Changing a nanobody against a Gammaproteobacteria CRM domain-containing protein

The target is a CRM domain-containing protein from a Gammaproteobacteria bacterium.

Target sequence: MFKKNAQKKYLRKLGHKLKPVVFIGNSGLSESVLKELFSTINHHELIKIKIKASNRIIRDQIIDEICKKTATQLVTQIGGIALIYKKNPETPKIKLPK

Starting nanobody, numbered sequentially along the chain: QVQLVESGGGLVQAGGSLRLSCVVSGSVSNIFQIGWYRQAPGKQRELVAAILSGDIINYVDSVKGRFTISKDNAKKTVYLQMNSLKPEDTADYFCNLQEGGFDAKSVWGQGTQVTVSS

Folding the sequences together gives this model.
């Protein structure tokens, strides 16, 4: 859930040039994939992930499950690529506009 | 608003056991991670064990097979069962809760000392 559209817009701008760093294939969300997601999002705060799935409905369900299970926010989605965000309160790296 | 209170630390001989408790008070809407860190004198604070969102459990390698993290949702309590304790486990143990999302916050307890004598 976003506080303001300005923050979401800023994150989309930052994420535009990011390359996907976590790839989820047809096997879905294993424990090892989830642990990788937790570590990667906590380190970077803003990451791009790529989901391969058999159809759009399954792909979108996987993205929703990722956000719920990792306690992250979906910033934007273009096809099978999702940009997700979580602030790291111990070592913040991204300063959101306010 | 969220507070963490640890208990269960103390002095124990090598090979012994302790159980740490962390009681969570207040309301938390979105938990990213809750677990235990430790800090020995002259060393950096390190993760020991955590329960991640989705009930995924993570341990540092040095405690695998010896320590078990668990929770009791009804009591709002997180436990660390520490078995086969070694002198190198001597440290101040801290409970930590991190929220998820945009406004994620981190809450620390005051710590509980564990001393393992040889």
């Amino acid at each position: 859930m976003f506080k303001k559209n300005a923050q979401k817009k800023y994150l989309r701008k930052l994420g535009h040039k990011l390359k996907p760093v976590v790839f989820i294939g047809n096997s879905g969300l294993s424990e090892s994939v989830l642990k990788e997601l937790f570590s990667t999002i906590n380190h970077h705060e803003l990451i791009k992930i790529k989901i391969k799935a058999s159809n759009r409905i399954i792909r979108d369900q996987i993205i929703d499950e990722i956000c719920k299970k990792t306690a992250t926010q979906l910033v934007t989605q273009i096809g099978g690529i999702a940009l997700i965000y979580k602030k790291n309160p111990e070592t913040p790296k991204i300063k959101l506009p306010k | 608003q969220v507070q963490l209170v640890e208990s269960g630390g103390g002095l124990v001989q090598a090979g012994g056991s302790l159980r740490l408790s962390c009681v969570v008070s207040g309301s938390v809407s979105n938990i990213f991670q809750i677990g235990w860190y430790r800090q020995a004198p002259g060393k950096q604070r390190e993760l020991v064990a955590a329960i991640l969102s989705g009930d995924i459990i993570n341990y540092v390698d040095s405690v695998k097979g010896r320590f078990t993290i668990s929770k009791d949702n009804a009591k709002k309590t997180v436990y660390l069962q520490m078995n086969s304790l070694k002198p190198e486990d001597t440290a101040d143990y801290f409970c930590n809760l991190q929220e998820g999302g945009f406004d994620a916050k981190s809450v620390w307890g005051q710590g509980t000392q564990v001393t393992v004598s040889s």

Every structure and outcome here came from computation, and nothing was measured at the bench.

Variant 1. The changes were F32M in CDR1 and F102L in CDR3. The binder's F32 had rested against target F38, I41, N42, A71 and K86, and its F102 against target Q7, L11, Q73, Y85 and L96. The variant showed far poorer predicted binding than the starting design, which remained the incumbent. M32 no longer reached the target's I41 or N42, and L102 touched only its F2 and Y85. Both replacements were still hydrophobic, but each covered less surface than the ring it replaced. That lost packing may have been the cost, though it could not be divided between the two sites.

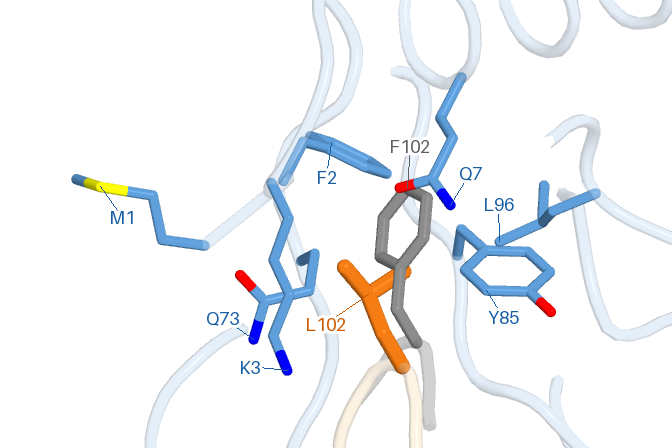
F102L near target F2, Q7, Q73, Y85 and L96, with the old side chain in gray, the new one in orange and target residues in blue. In every panel, a dashed line is a polar contact in that particular model; some don't hold up in repeat predictions, and the text doesn't count them.

Variant 2. This combined N58V in CDR2 with G101I in CDR3. N58 had only grazed target K35, while G101 had made backbone-to-backbone hydrogen bonds with target A71 and K87. The computed verdict was a much worse binder, and neither change was kept. The model could not place the nanobody on the target with any confidence, so there were no new contacts to read. I suspected position 101, since glycine lets two backbones approach closely and a branched side chain can obstruct that.

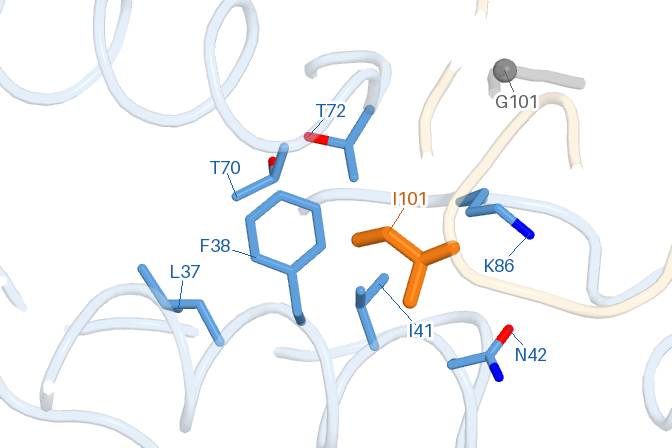
G101I, laid onto the earlier design's pose, with target residues including F38, T70, T72 and K86.

Variant 3. Here the changes were I57L in CDR2 and F102D in CDR3. I57 had hydrogen-bonded to target K35 through its backbone, and F102 had lain on target Q7, L11, Q73, Y85 and L96. On the prediction, I called the pair a winner, and it became the incumbent. L57 kept the backbone bond. D102 gave up the target's Q7, L11 and L96, but packed against its F2, Q73 and Y85 and hydrogen-bonded to Q73 through both backbone and side chain. A short polar residue anchored in this way may have made up for the lost hydrophobic surface. Still, the changes arrived together, so the credit belonged to the pair.

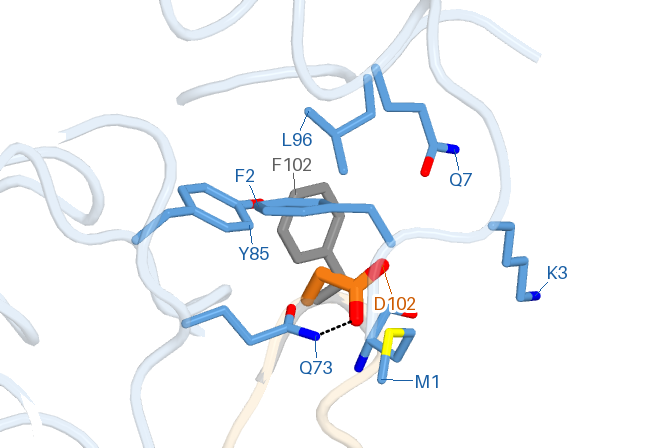
F102D among target F2, Q7, Q73, Y85 and L96.

Variant 4. F32K in CDR1 came with G101A in CDR3. F32 had covered target F38, I41, N42, A71 and K86, and G101 had paired with the backbone of target A71 and K87. Against the target, this variant was predicted to perform far worse than the incumbent, and it was dropped. No reliable pose emerged. Lysine would have brought a charge onto a partly hydrophobic patch beside the target's own K86, and even alanine's methyl group might have crowded the backbone pairing. Either could have been enough.

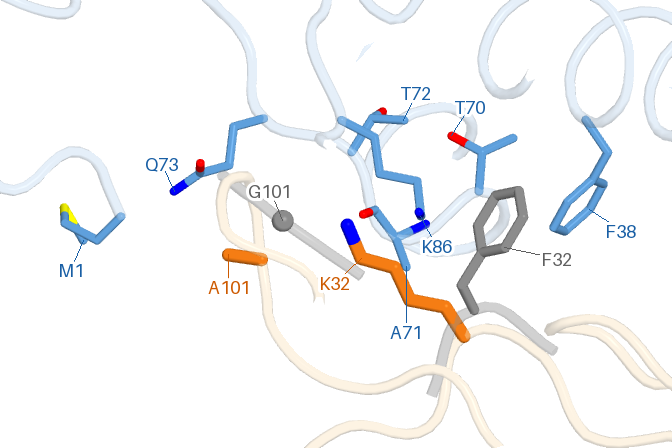
F32K and G101A, laid onto the earlier design's pose, near target F38, A71, Q73 and K86.

Variant 5. Both changes fell in CDR3: D102F, which restored the original residue, and K105Y. D102 had touched target F2, Q73 and Y85 and hydrogen-bonded to Q73, whereas K105 had merely brushed target P89. The variant showed poorer modelled binding, so the incumbent stood. F102 spread across target Q7, K8, L11, Q73, Y85 and L96 without the hydrogen bonds, and Y105 stayed at the fringe of target P89. The lost bonds were a possible explanation, but with the tyrosine present this was no clean comparison of aspartate and phenylalanine.

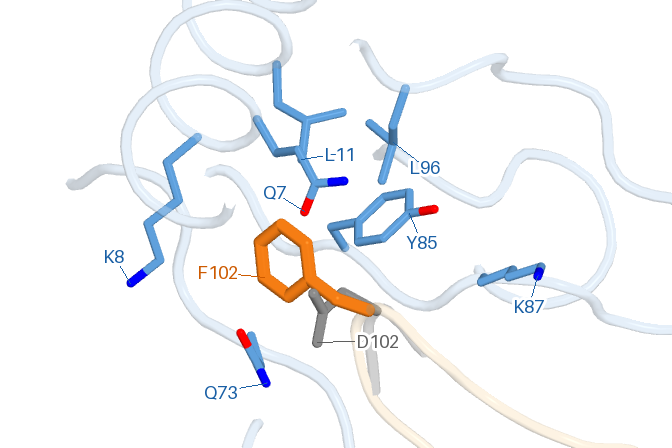
D102F with target Q7, K8, L11, Q73, Y85 and L96.

Variant 6. The changes were I31L in CDR1 and L57W in CDR2. I31 had made only glancing contact with target A71, and L57 had offered its backbone to target K35. By computation this was probably a neutral pair, and it was not carried forward. L31 was as peripheral as before, and W57 preserved the hydrogen bond. Position 57 apparently met the target through its main chain, which would explain why a much larger side chain could be accommodated without adding anything.

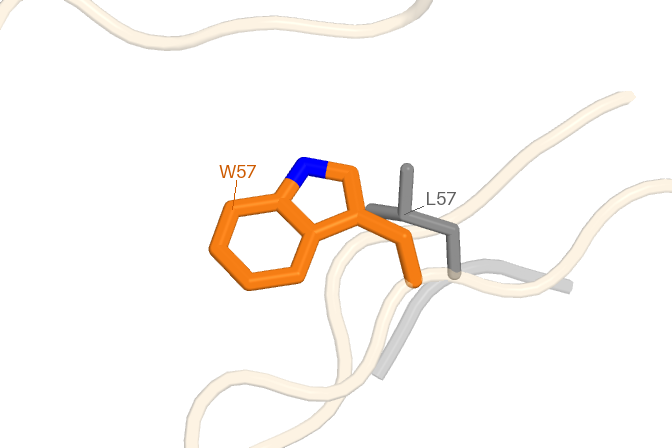
L57W, with no target residue near enough to be drawn.

Variant 7. G101E was made alone, at the CDR3 glycine whose backbone had bonded to target A71 and K87. I called it a heavy loser for predicted binding, and the glycine stayed. The model found no convincing arrangement of the complex. Glutamate might have looked attractive so near the target's K86 and K87, but a favorable charge helps only if the side chain fits. More likely, this spot needed the small size or backbone freedom of glycine.

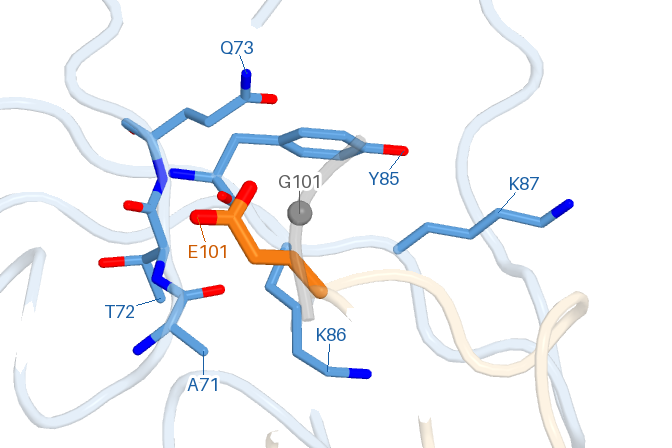
G101E, laid onto the earlier design's pose, beside target A71, Q73, Y85, K86 and K87.

Variant 8. L57G in CDR2 was paired with G100T in CDR3. L57 had made the backbone bond to target K35, and G100 had lightly touched target A71 and K86. The model had this variant performing far worse than the incumbent, and both changes were discarded. It gave no trustworthy pose, and the old contacts did little to explain why. Glycine at 57 may have loosened CDR2, or threonine at 100 may have bent the loop just ahead of the binder's G101.

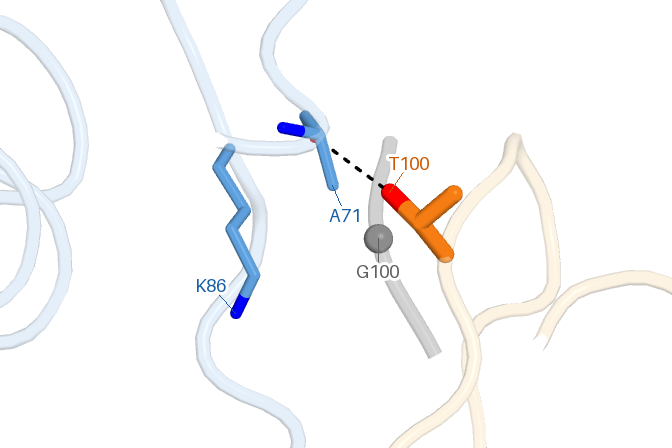
G100T next to target A71 and K86.

Variant 9. This one carried S53Y in CDR2 and S106R in CDR3. S53 had sat against target F38 and hydrogen-bonded to the backbone of target K69. S106 had packed on target P89 and E90 and hydrogen-bonded to E90. The variant showed much weaker predicted binding and was set aside. Its position on the target was left uncertain. A rigid ring at 53 may have fitted badly, or arginine at 106 may have been too long to replace serine's close hydrogen bond, despite a charge complementary to target E90.

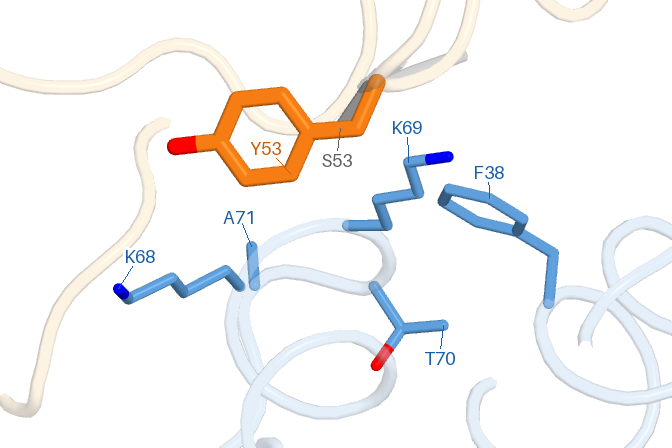
S53Y, laid onto the earlier design's pose, with target F38, K68, K69, T70 and A71.

Variant 10. The changes were E99K and D102E, both in CDR3. E99 had been in marginal contact with target K86, and D102 had nestled against target F2, Q73 and Y85, hydrogen-bonding to Q73. The prediction marked it as a worse binder, leaving the incumbent in place. K99 still only skimmed target K86, while E102 touched target K3 alone. The binder's G101 also lost its bond to target K87, and its A104 came away from target K87 and P89. Glutamate's extra methylene may have spoiled the geometry at Q73 and shifted the loop, though a new positive charge near two target lysines could also have done so.

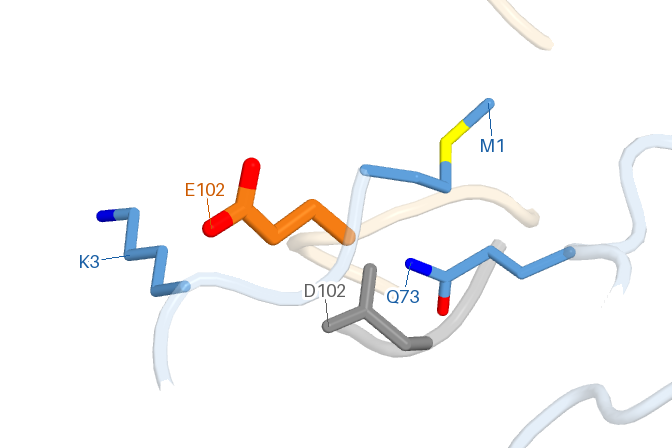
D102E, with the old binder laid onto the new pose, near target M1, K3 and Q73.

Variant 11. I31H in CDR1 went in with I56V in CDR2. I31 had scarcely met target A71, but I56 had packed on E31, L34 and K35 of a target helix. Going by the model, I called this a loser by a wide margin, and it was not kept. No dependable complex was produced. Valine is only one carbon shorter than isoleucine, yet that could have mattered in a snug fit against the helix. The more polar histidine at 31 could equally have disturbed CDR1 next to the binder's F32.

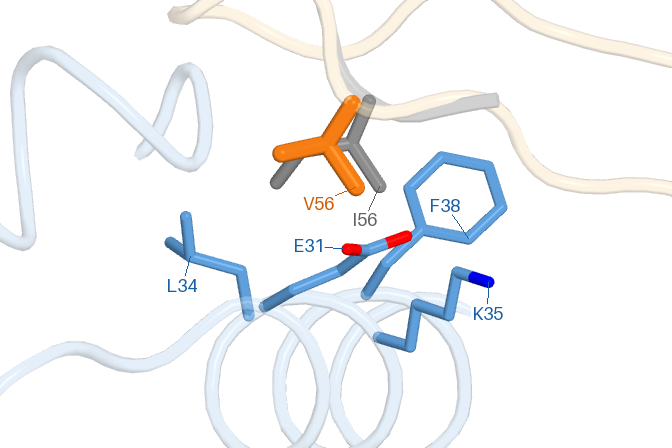
I56V against target E31, L34, K35 and F38.

Variant 12. N58D was the only change, at a CDR2 residue that had no consistent contact with the target in the incumbent. It was predicted to perform on par with the incumbent, so asparagine was retained. D58 formed no lasting contact either. The target is rich in lysine, but an added negative charge seemed to gain nothing without a partner in steady reach.

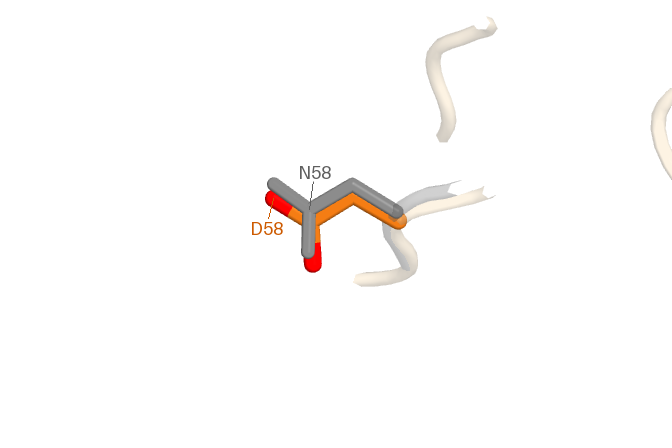
N58D, with no target residue close enough to appear.

Variant 13. K105Y was now made by itself, at the CDR3 lysine that had just brushed target P89. The variant showed poorer computed binding and was rejected. Y105 touched P89 just as faintly, so the contacts did not explain the decline. The result did bear on variant 5: the tyrosine was unfavorable alone, so that earlier loss could not be pinned on D102F.

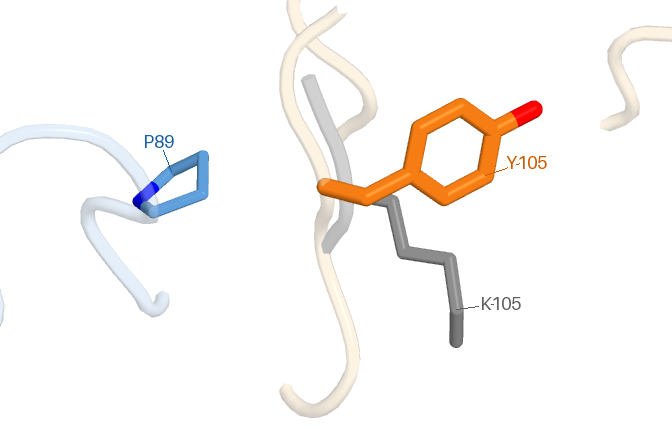
K105Y beside target P89.

Variant 14. S53D in CDR2 was combined with D102N in CDR3. S53 had contacted target F38 and the backbone of target K69, and D102 had packed on target F2, Q73 and Y85, with hydrogen bonds to Q73. This came out as a far worse binder in the prediction, and the incumbent was unchanged. The model settled on no clear pose. If serine had been donating its hydrogen bond to a backbone carbonyl, a charged aspartate could not have taken over. Asparagine at 102 kept the shape but changed the charge and hydrogen-bonding pattern, so it too remained a suspect.

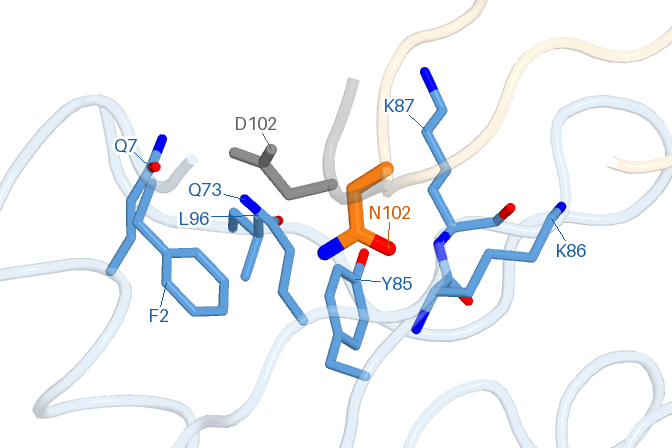
D102N, laid onto the earlier design's pose, with target F2, Q7, Q73, Y85 and K87.

Variant 15. G101I was made with no accompanying change, replacing the CDR3 glycine that had paired with the backbone of target A71 and K87. I called it a severe loser for modelled binding, and it was discarded. Again the nanobody could not be placed reliably, so this change alone was sufficient to account for variant 2. With a hydrophobic and a charged replacement each failing separately, the likeliest problem was having a side chain there at all.

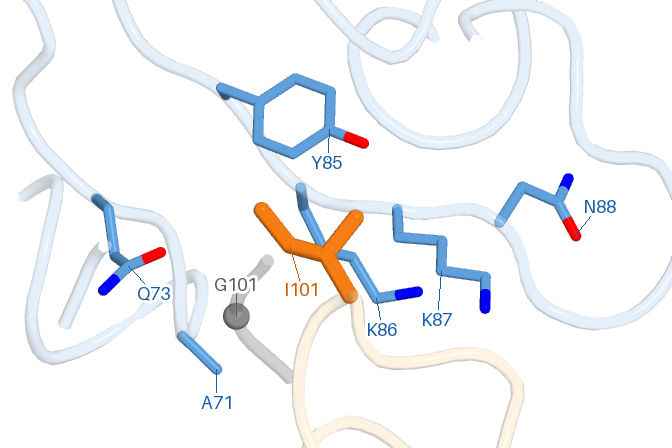
G101I, laid onto the earlier design's pose, among target A71, Q73, Y85, K86, K87 and N88.

Variant 16. The changes were I56Y in CDR2 and S106D in CDR3. I56 had leaned on target E31, L34 and K35, and S106 had touched target P89 and hydrogen-bonded to target E90. The variant was predicted to fall far short of the incumbent, and neither change survived. There was no credible pose to inspect. Aspartate would have put a negative charge against the target's E90, while tyrosine may have been the wrong shape for the helix surface. The pairing left open which mattered more.

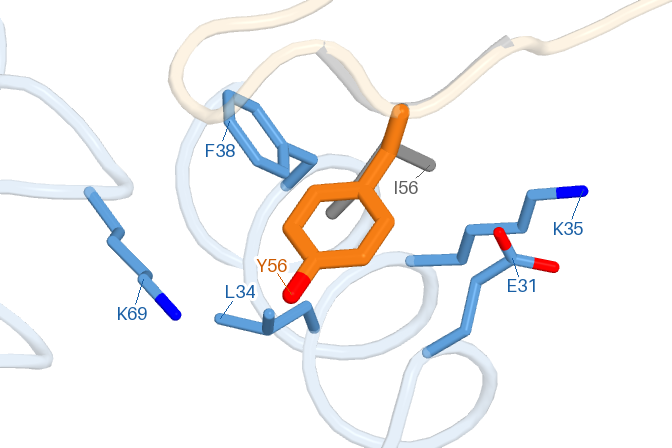
I56Y, laid onto the earlier design's pose, near target E31, L34, K35, F38 and K69.

Variant 17. S53R was made alone in CDR2, where serine had touched target F38 and hydrogen-bonded to the backbone of target K69. The variant showed better predicted binding and became the incumbent. R53 packed along target F38, K69, T70 and A71 and hydrogen-bonded to the backbone of target K68. The binder's F32 also picked up target T70. Arginine's flexible stem probably supplied the extra packing while its tip donated to a carbonyl at the helix end. Rigid tyrosine and short, acidic aspartate would not have offered that combination, although neither had been tested alone.

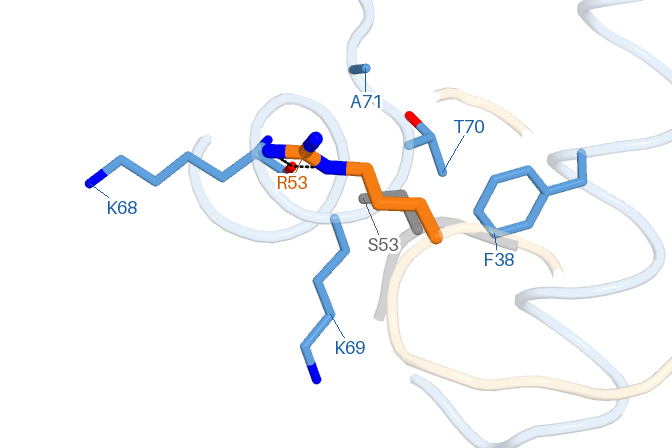
S53R with target F38, K68, K69, T70 and A71.

The best design overall was variant 17, carrying S53R, I57L and F102D. It had a confidently modelled interface and was predicted to bind far better than the starting nanobody.

Final sequence: QVQLVESGGGLVQAGGSLRLSCVVSGSVSNIFQIGWYRQAPGKQRELVAAILRGDILNYVDSVKGRFTISKDNAKKTVYLQMNSLKPEDTADYFCNLQEGGDDAKSVWGQGTQVTVSS

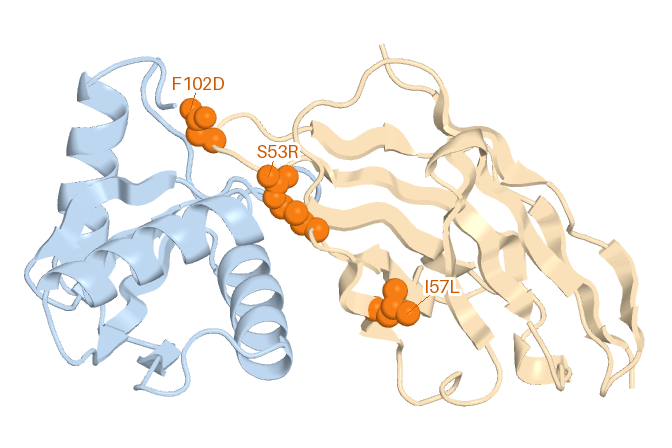
The whole final complex, with the target in pale blue, the binder in pale orange and the side chains that differ from the start as orange spheres.

On the target's helical face, the predictions favored hydrophobic cover from the binder's F32 and L52 around target F38, and from its I56 against target E31, L34 and K35. Every variant that altered 32 or 56 fared badly, though always with a second change present. The clearest single gain was arginine at binder position 53, long enough to pack and still reach the backbone of target K68. Position 57 contributed a backbone bond to target K35 and tolerated isoleucine, leucine or tryptophan.

In CDR3, the predictions favored glycine at 101 for pairing with the backbone of target A71 and K87. The best design had aspartate at 102, hydrogen-bonded to target Q73, although its benefit was never separated from I57L. The binder's small A104 and S106, together with framework W108, covered the target's K87, P89 and E90 loop, with the last two hydrogen-bonding to E90. The changes to avoid were side chains at 101 and tyrosine at 105, and, on weaker evidence from paired changes, charged residues at 106, glutamate or asparagine at 102, and tyrosine or aspartate at 53.